The binder in this tutorial covers an acidic stretch of the bacterial nitrogen regulatory protein P-II. The surface spans parts of two helices, the neighbouring loops and the C-terminal tail, with a tyrosine among its many aspartates and glutamates.

The target's sequence is: MFLIQAIIRPEKMAEVTDALAEADIQALTKVPVIGRGRQSGLKVGDICYKELPKEMIMTVVEDYMKDDAVQTIIKTARVGEGNRGDGRVFVIPVAESYNIRTGEQDDE

The starting 77-residue minibinder is: SPELEADMRRYVELLKIVDARGVEALSEDDLADGARVREKLRSSRSYARALDRESKKNPALIAAHKALRDHLVAMAQ

Predicted structure:
């Protein structure tokens, strides 16, 4: 079981979430975040914005889904063939997961 | 759960057919059963975990599952 954390461009959110649903990944959490990358920021006139709004997706997947989830996010979140500021995907092992309503590790 | 166990046994049978002969070997009734179990896989973590357990016993089921899923998605469009 893995937690997938993806930091993506806000304008890609709808396309990414739709593609994840087609890959049988419907349950997810979205978190608005502010990102500072290694790149130059957004310049508007004389002002350089080094911190940009991003979106974080959090979803938990079983082992057999992990590679498909990661590739789905990468393919749909990138601009063209890949561009600076497209984001990053983290794959985090989950030792234990509990349903708050039931207190059980299984939700059925 | 007896329902989960029966559904998973049926789904694994379909995946073994897909692995051996491709998705085109599935009948209309096979595809209907595949679609029914896929909807439970999408909405139930217990079903997803059951398929994960089966795929660890037989890793070939992963590619077969993706092939069946992609076919069912294409049919729905």
């Amino acid at each position: 079981m893995f937690l997938i954390q993806a930091i993506i461009r806000p304008e890609k959110m709808a396309e990414v979430t739709d593609a994840l649903a087609e890959a049988d990944i419907q349950a997810l959490t979205k978190v608005p975040v502010i990102g500072r990358g290694r790149q130059s920021g957004l310049k508007v006139g004389d002002i350089c914005y080094k911190e940009l709004p991003k979106e974080m997706i959090m979803t938990v997947v079983e082992d057999y889904m992990k590679d498909d989830a990661v590739q789905t996010i990468i393919k749909t979140a990138r601009v063209g063939e890949g561009n600076r500021g497209d984001g990053r995907v983290f794959v985090i092992p989950v030792a234990e997961s509990y349903n708050i309503r039931t207190g059980e590790q299984d939700d059925e | 759960s007896p329902e989960l166990e029966a559904d998973m046994r049926r789904y694994v049978e379909l995946l073994k057919i897909v692995d051996a002969r491709g998705v085109e070997a599935l009948s209309e009734d096979d595809l209907a059963d595949g679609a029914r179990v896929r909807e439970k896989l999408r909405s139930s973590r217990s079903y997803a975990r059951a398929l994960d357990r089966e795929s660890k016993k037989n890793p070939a089921l992963i590619a077969a599952h993706k092939a069946l899923r992609d076919h069912l998605v294409a049919m729905a469009q």

Every structure here is computed, and every verdict on binding comes from a prediction about the interface, not from measurement. Each design makes substitutions in the best binder so far, the incumbent, and is compared with it.

## Design 1

Would lysine in place of Arg49 tighten or loosen the grip on the target?

Result: Neither, the prediction suggests. In the binder's third helix, Arg49 forms salt bridges with target Glu62 and Asp106. Lysine keeps the Asp106 bridge and still rests against Glu62, so its positive charge seems an adequate replacement. The starting design remains the incumbent.

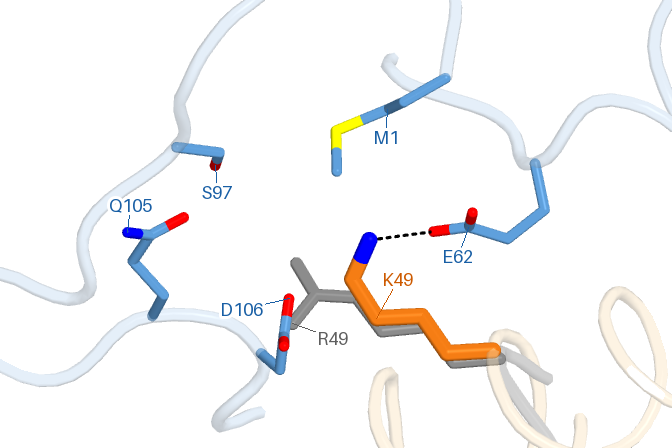
Lysine in place of Arg49 near target Glu62 and Asp106, with the old side chain gray, the new one orange and target residues blue. Throughout, dashed lines are the polar contacts of just the one model drawn; the description keeps to bonds found in a majority of the models.

## Design 2

Is lysine in place of Ser46 likely to be harmful to binding?

Result: No, it is predicted to be neutral. Ser46, in the third helix, only grazes the target's tail. Lysine lies against target Asp106 without forming a salt bridge, while binder Arg42 loses its hydrogen bond to the backbone of target Ala21. The substitution is not kept.

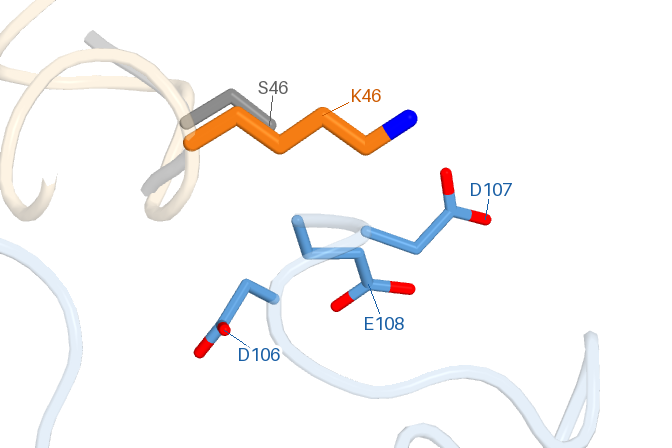
Lysine in place of Ser46, beside target Asp106, Asp107 and Glu108.

## Design 3

With serine in place of Arg49 and tyrosine in place of Arg69, is the binder a weaker or stronger partner?

Result: Much weaker, by prediction, and no reliable bound arrangement emerges. Arg69, in the fourth helix, normally lies against target Ala23 and Asp24 and pairs with Asp68. Both replacements remove a positive charge facing acidic residues, a plausible cause, though their effects cannot be separated.

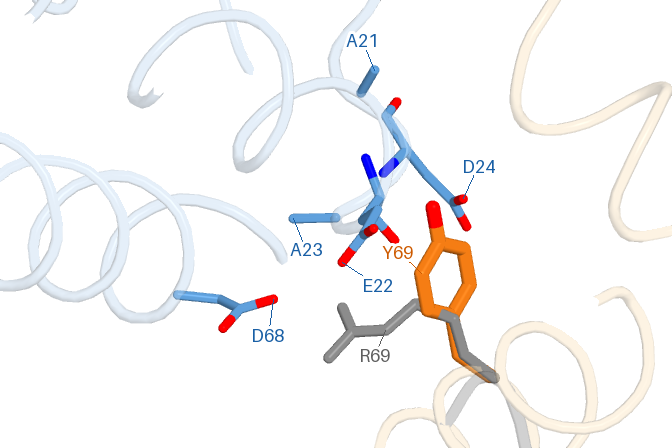
Tyrosine in place of Arg69, laid onto the earlier pose near target Ala23, Asp24 and Asp68.

## Design 4

Are tryptophan in place of Leu41 and leucine in place of Arg69 predicted to strengthen or weaken binding?

Result: Predicted to weaken it greatly, leaving the docking uncertain. Leu41, in the second helix, just brushes target Tyr64, and tryptophan may be too bulky there. Leucine at 69 cannot form a salt bridge with target Asp68. Either could be responsible.

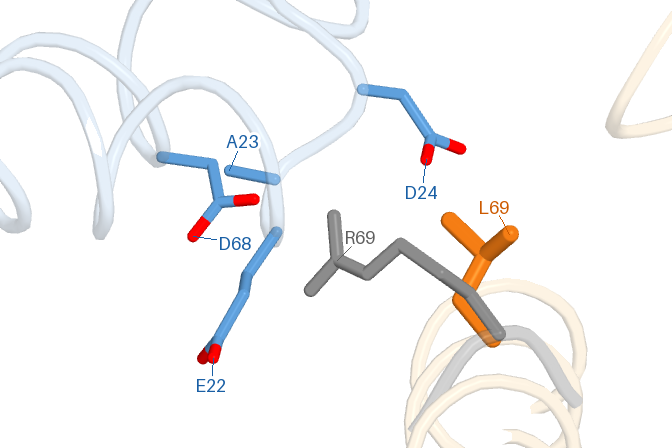
Leucine in place of Arg69, laid onto the earlier pose near target Ala23, Asp24 and Asp68.

## Design 5

True or false: glutamate in place of Arg42, with isoleucine in place of Arg45, would cost the binder some of its binding.

Result: True, a large loss is predicted, and the binder cannot be placed with confidence. Arg42, in the second helix, pairs with target Asp24, which glutamate would probably repel. Arg45, in the third, makes only glancing contacts, but isoleucine removes another positive charge near target Glu62 and Asp107.

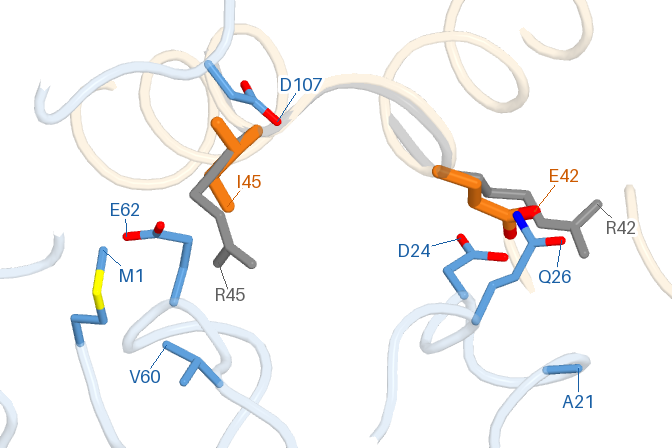
Glutamate in place of Arg42 and isoleucine in place of Arg45, laid onto the earlier pose near target Asp24, Gln26, Glu62 and Asp107.

## Design 6

Would lysine in place of Ala48 and arginine in place of Asp52, both in the third helix, tighten or loosen the grip?

Result: Loosen it, in the model, with no dependable pose. Ala48 hardly reaches the target. Asp52 sits near the like charges of target Glu62 and Asp63, but it also hydrogen-bonds to the backbone of Asp63 and Tyr64. Arginine may forfeit that close fit, although the lysine could also contribute.

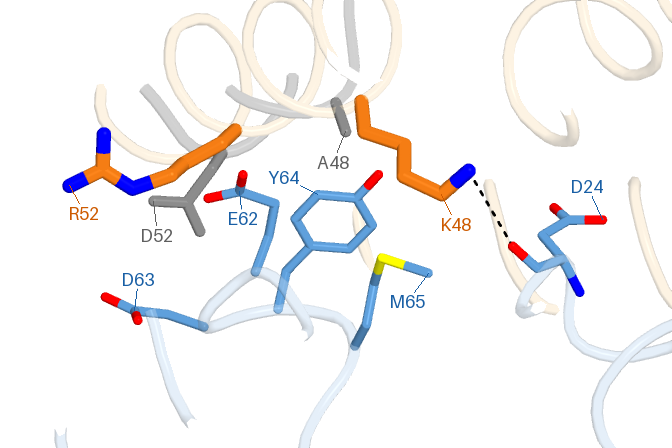
Lysine in place of Ala48 and arginine in place of Asp52, near target Glu62, Asp63 and Tyr64.

## Design 7

Is threonine in place of Ser44 likely to harm binding?

Result: No, the computed effect is neutral. Ser44, in a binder loop, hydrogen-bonds to target Glu108, whereas threonine only skims it. That bond to the chain's last residue appears dispensable. The incumbent is unchanged.

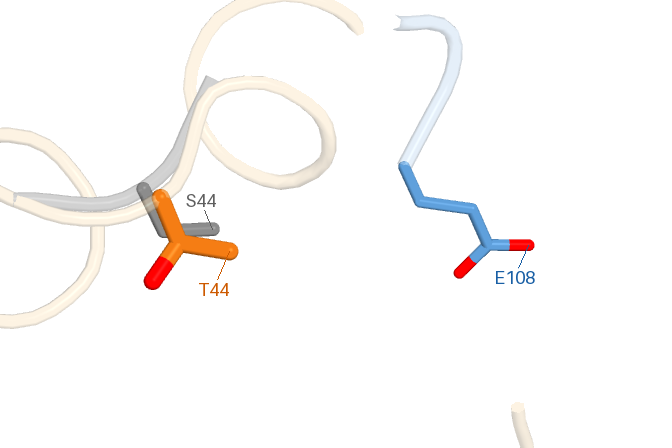
Threonine in place of Ser44, beside target Glu108.

## Design 8

Is the variant with methionine in place of Arg38 a weaker or stronger partner?

Result: Weaker, it appears from the prediction, and its position on the target is uncertain. Arg38, in the second helix, leans on target Asp24 and forms a salt bridge with it. Methionine is long and flexible but uncharged, suggesting that the charge matters.

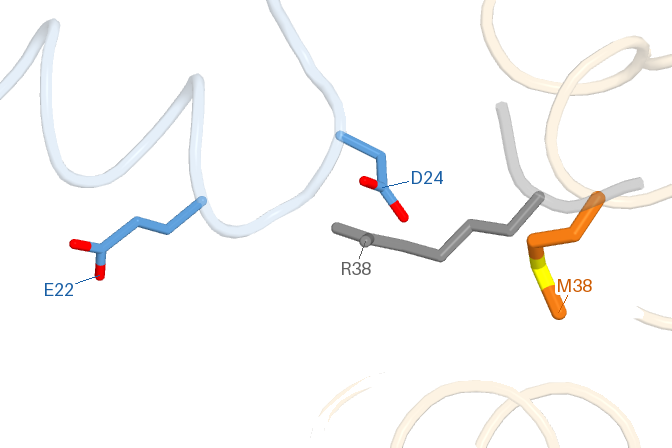
Methionine in place of Arg38, near target Glu22 and Asp24.

## Design 9

Is arginine in place of Ala48 predicted to strengthen or weaken binding?

Result: Predicted to strengthen it. Alanine scarcely meets target Glu62 and Tyr64, while arginine reaches Met65. Binder Arg45 also gains a hydrogen bond to the backbone of target Gln105. Longer reach and extra positive charge near an acidic surface may both help. This design becomes the incumbent.

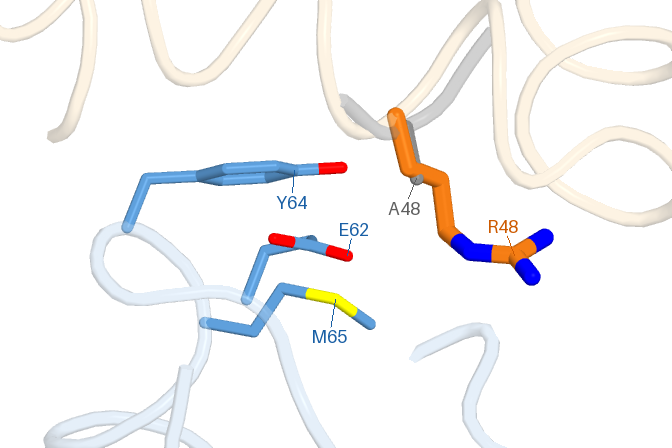
Arginine in place of Ala48, near target Glu62, Tyr64 and Met65.

## Design 10

True or false: threonine in place of Ser55, with leucine in place of Lys56, would cost some binding.

Result: False; predicted binding is retained. In the third helix, threonine settles against target Tyr64, which serine only grazed, but leucine gives up the salt bridge to Asp63. Binder Arg48 shifts from target Met65 to pair with Glu62. Gains and losses may cancel, and neither substitution is kept.

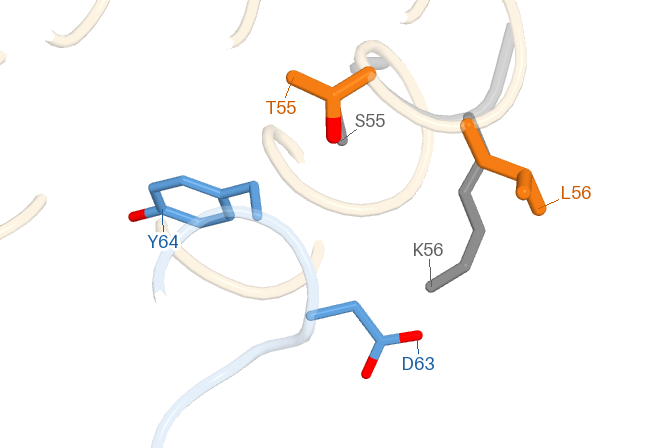
Threonine in place of Ser55 and leucine in place of Lys56, beside target Asp63 and Tyr64.

## Design 11

With Arg48 now present, would lysine in place of Arg49 tighten or loosen the grip?

Result: Neither, as modelled. Lysine preserves the salt bridge to target Asp106 and adds a hydrogen bond to the backbone of Asp107, while binder Arg45 loses its bond to target Gln105. Either basic residue seems to serve, and the incumbent stays.

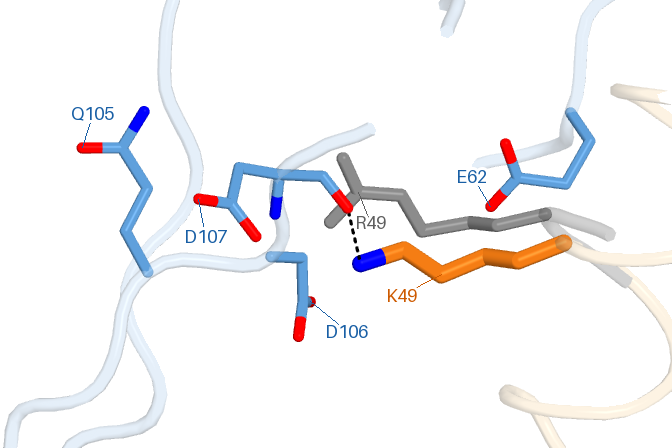
Lysine in place of Arg49, near target Gln105, Asp106 and Asp107.

## Design 12

Are phenylalanine in place of Arg48 and methionine in place of Arg69 likely to be harmful?

Result: Yes, they are predicted to be very harmful, with no convincing complex. The arginines contact target Met65 and Asp68, respectively. Hydrophobic replacements might offer packing, but they strip positive charge from an acidic interface, and methionine cannot keep the Asp68 salt bridge.

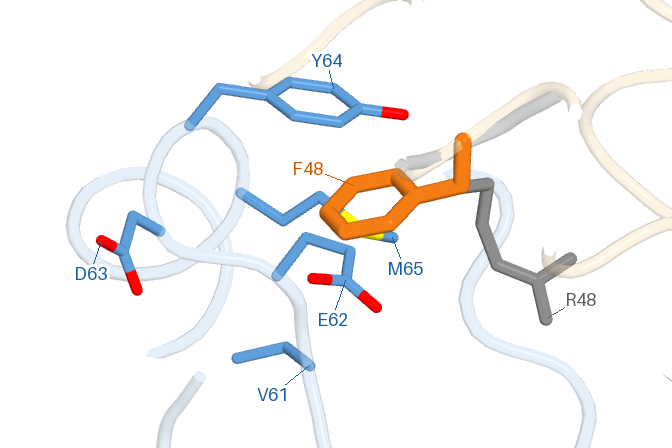
Phenylalanine in place of Arg48, laid onto the earlier pose near target Glu62, Tyr64 and Met65.

## Design 13

Do methionine in place of Arg38 and glutamine in place of Ile62 make a weaker or stronger partner?

Result: Far weaker, the prediction indicates, and the pose is unreliable. Methionine again removes a salt bridge to target Asp24. Binder Ile62, in the fourth helix, rests on target Tyr64, and polar glutamine may suit that ring less well, though it is never tested alone.

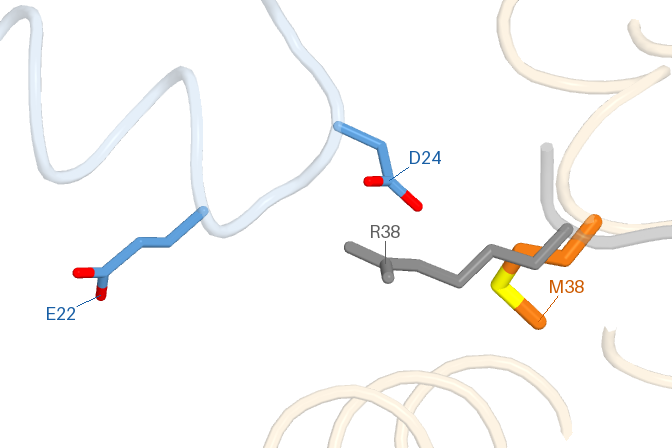
Methionine in place of Arg38, near target Glu22 and Asp24.

## Design 14

Are glutamate in place of Arg42 and threonine in place of Arg49 predicted to strengthen or weaken binding?

Result: Predicted to weaken it sharply, with no settled placement. Arg42 bonds to target Ala21, Asp24 and Gln26, and Arg49 pairs with Asp106. Reversing one charge and removing the other probably undermines both areas.

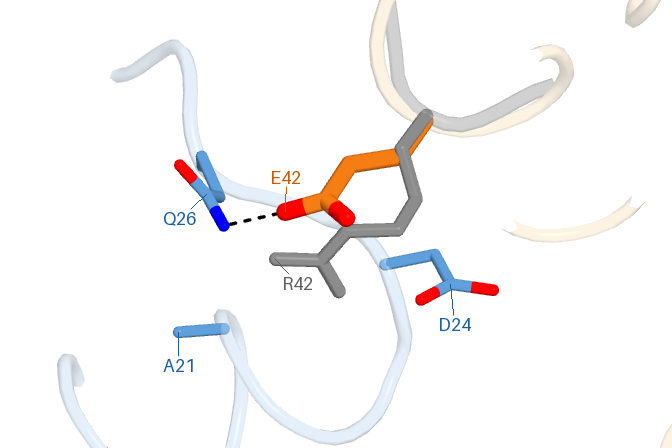
Glutamate in place of Arg42, near target Ala21, Asp24 and Gln26.

## Design 15

True or false: serine in place of Arg45, with glutamate in place of Asp70, would cost some binding.

Result: False; it gains predicted binding. Arg45 pairs with target Glu62 and bonds to the Gln105 backbone. Serine instead nestles against Asp106 and hydrogen-bonds to the Asp107 backbone, including through its own main chain. Binder Arg48 loses contact with target Met65.

Position 70, in the fourth helix, has no lasting target contact before or after. A small residue letting the tail approach is therefore a plausible explanation, but it is not isolated. Both substitutions enter the incumbent.

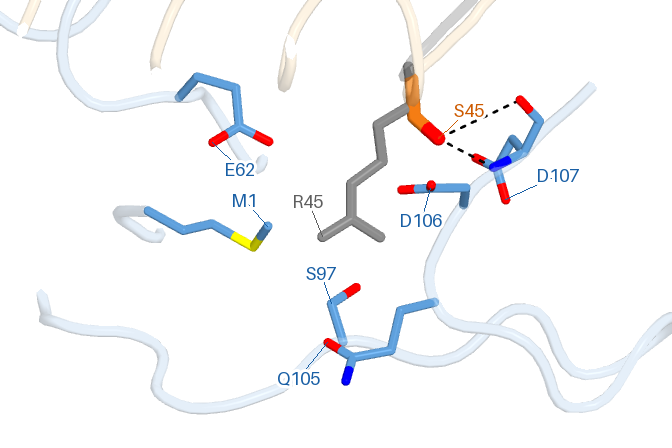
Serine in place of Arg45, near target Glu62, Gln105, Asp106 and Asp107.

## Design 16

Would tyrosine in place of Ser45 tighten or loosen the grip?

Result: Loosen it, the model suggests. The ring spreads across target Met1, Gln105, Asp106 and Asp107, but serine's hydrogen bonds disappear. Binder Arg49 loses its salt bridge to target Asp106, although Arg48 gains one to Asp107. Broader contact apparently cannot replace the close polar fit, so serine stays.

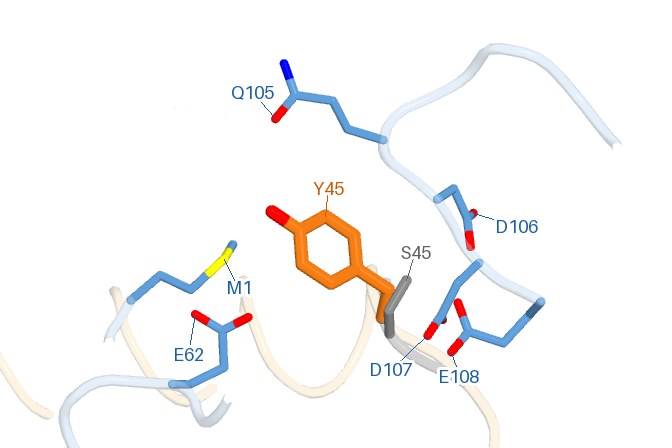
Tyrosine in place of Ser45, near target Met1, Gln105, Asp106 and Asp107.

## Design 17

Are lysine in place of Arg49 and threonine in place of Ser55 likely to be harmful?

Result: No, they are predicted to be beneficial. Lysine maintains the salt bridge to target Asp106, and threonine's extra methyl group offers more surface to Tyr64. Unlike in Design 10, binder Lys56 remains. The added packing may explain the gain, but neither substitution is tested alone on this background. Both are carried forward.

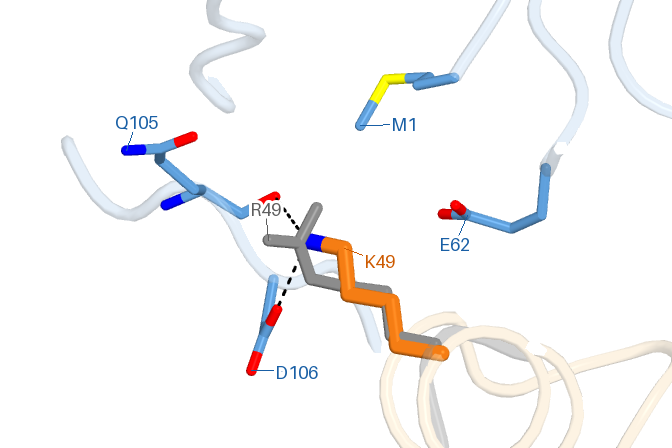
Lysine in place of Arg49, near target Glu62 and Asp106.

## Design 18

Is the variant with isoleucine in place of Arg38 a weaker or stronger partner?

Result: Much weaker, by prediction. Isoleucine hardly reaches target Asp24 and cannot form arginine's salt bridge. Elsewhere, hydrogen bonds rearrange, with binder Arg42 releasing target Gln26 and binder Ser46 releasing target Asp106. As with methionine, the missing charge is a likely cause.

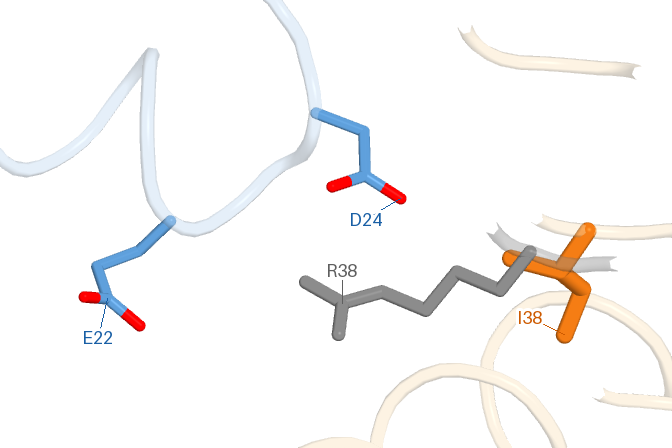
Isoleucine in place of Arg38, near target Glu22 and Asp24.

## Design 19

Are phenylalanine in place of Arg69 and asparagine in place of Val73 predicted to strengthen or weaken binding?

Result: Predicted to weaken it greatly. Phenylalanine still touches target Ala23 but loses the Asp24 contact and the Asp68 salt bridge. Further along the fourth helix, asparagine bonds to the backbone of target Glu22, which valine only brushed. That apparently does not compensate, and binder Arg42 and Ser46 again lose hydrogen bonds.

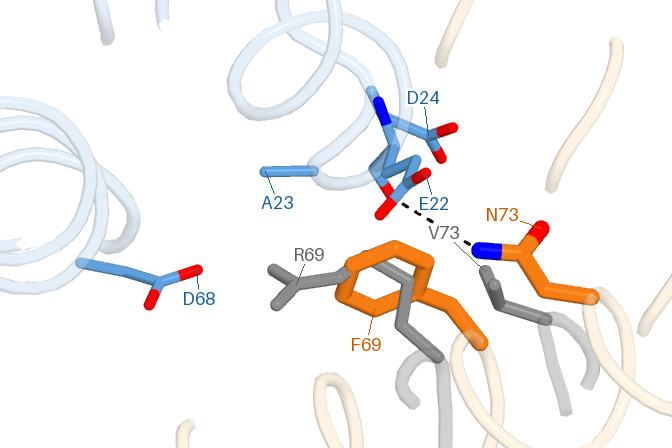
Phenylalanine in place of Arg69 and asparagine in place of Val73, near target Glu22, Ala23, Asp24 and Asp68.

## What the target wants

Design 17 is the best overall, with a confidently modelled interface and far better predicted binding than the start. It carries Ser45, Arg48, Lys49, Thr55 and Glu70.

Its sequence is: SPELEADMRRYVELLKIVDARGVEALSEDDLADGARVREKLRSSSSYRKALDRETKKNPALIAAHKALREHLVAMAQ

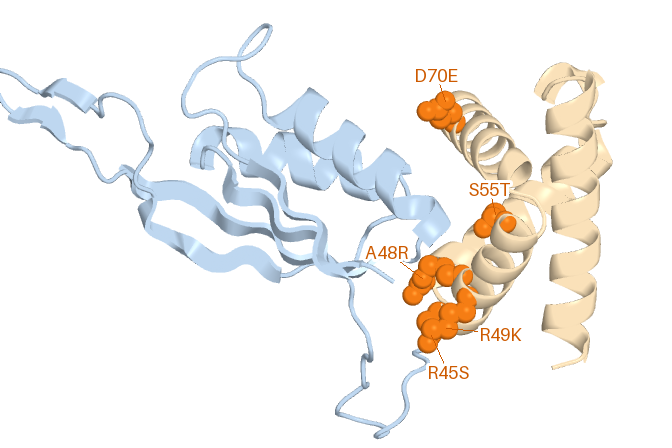
The final complex, with the target pale blue, the binder pale orange and side chains that differ from the start shown as orange spheres.

The predictions favor positive charges placed to meet the target's acids. Binder Arg38 and Arg42 pair with target Asp24, and binder Lys66 and Arg69 with target Asp68. The evidence is clearest for Arg38, since Arg42 and Arg69 are only ever replaced alongside other residues. Either lysine or arginine suits position 49, facing target Asp106. Arginine at 48 is favored over alanine, although it holds no steady contact in the final model.

Around target Tyr64, the favored design packs Leu51, Thr55, Ile62 and His65, while its Asp52 bonds to the target's backbone and its Lys56 pairs with target Asp63. At the tail, it uses small polar side chains: Ser45 for target Asp107 and Ser46 for target Asp106.

The predictions argue against uncharged replacements at 38 and 69, an acid at 42 and a bulky ring at 45. They also caution against adding positive charge by rule, since an acidic residue such as binder Asp52 may earn its place through backbone hydrogen bonds.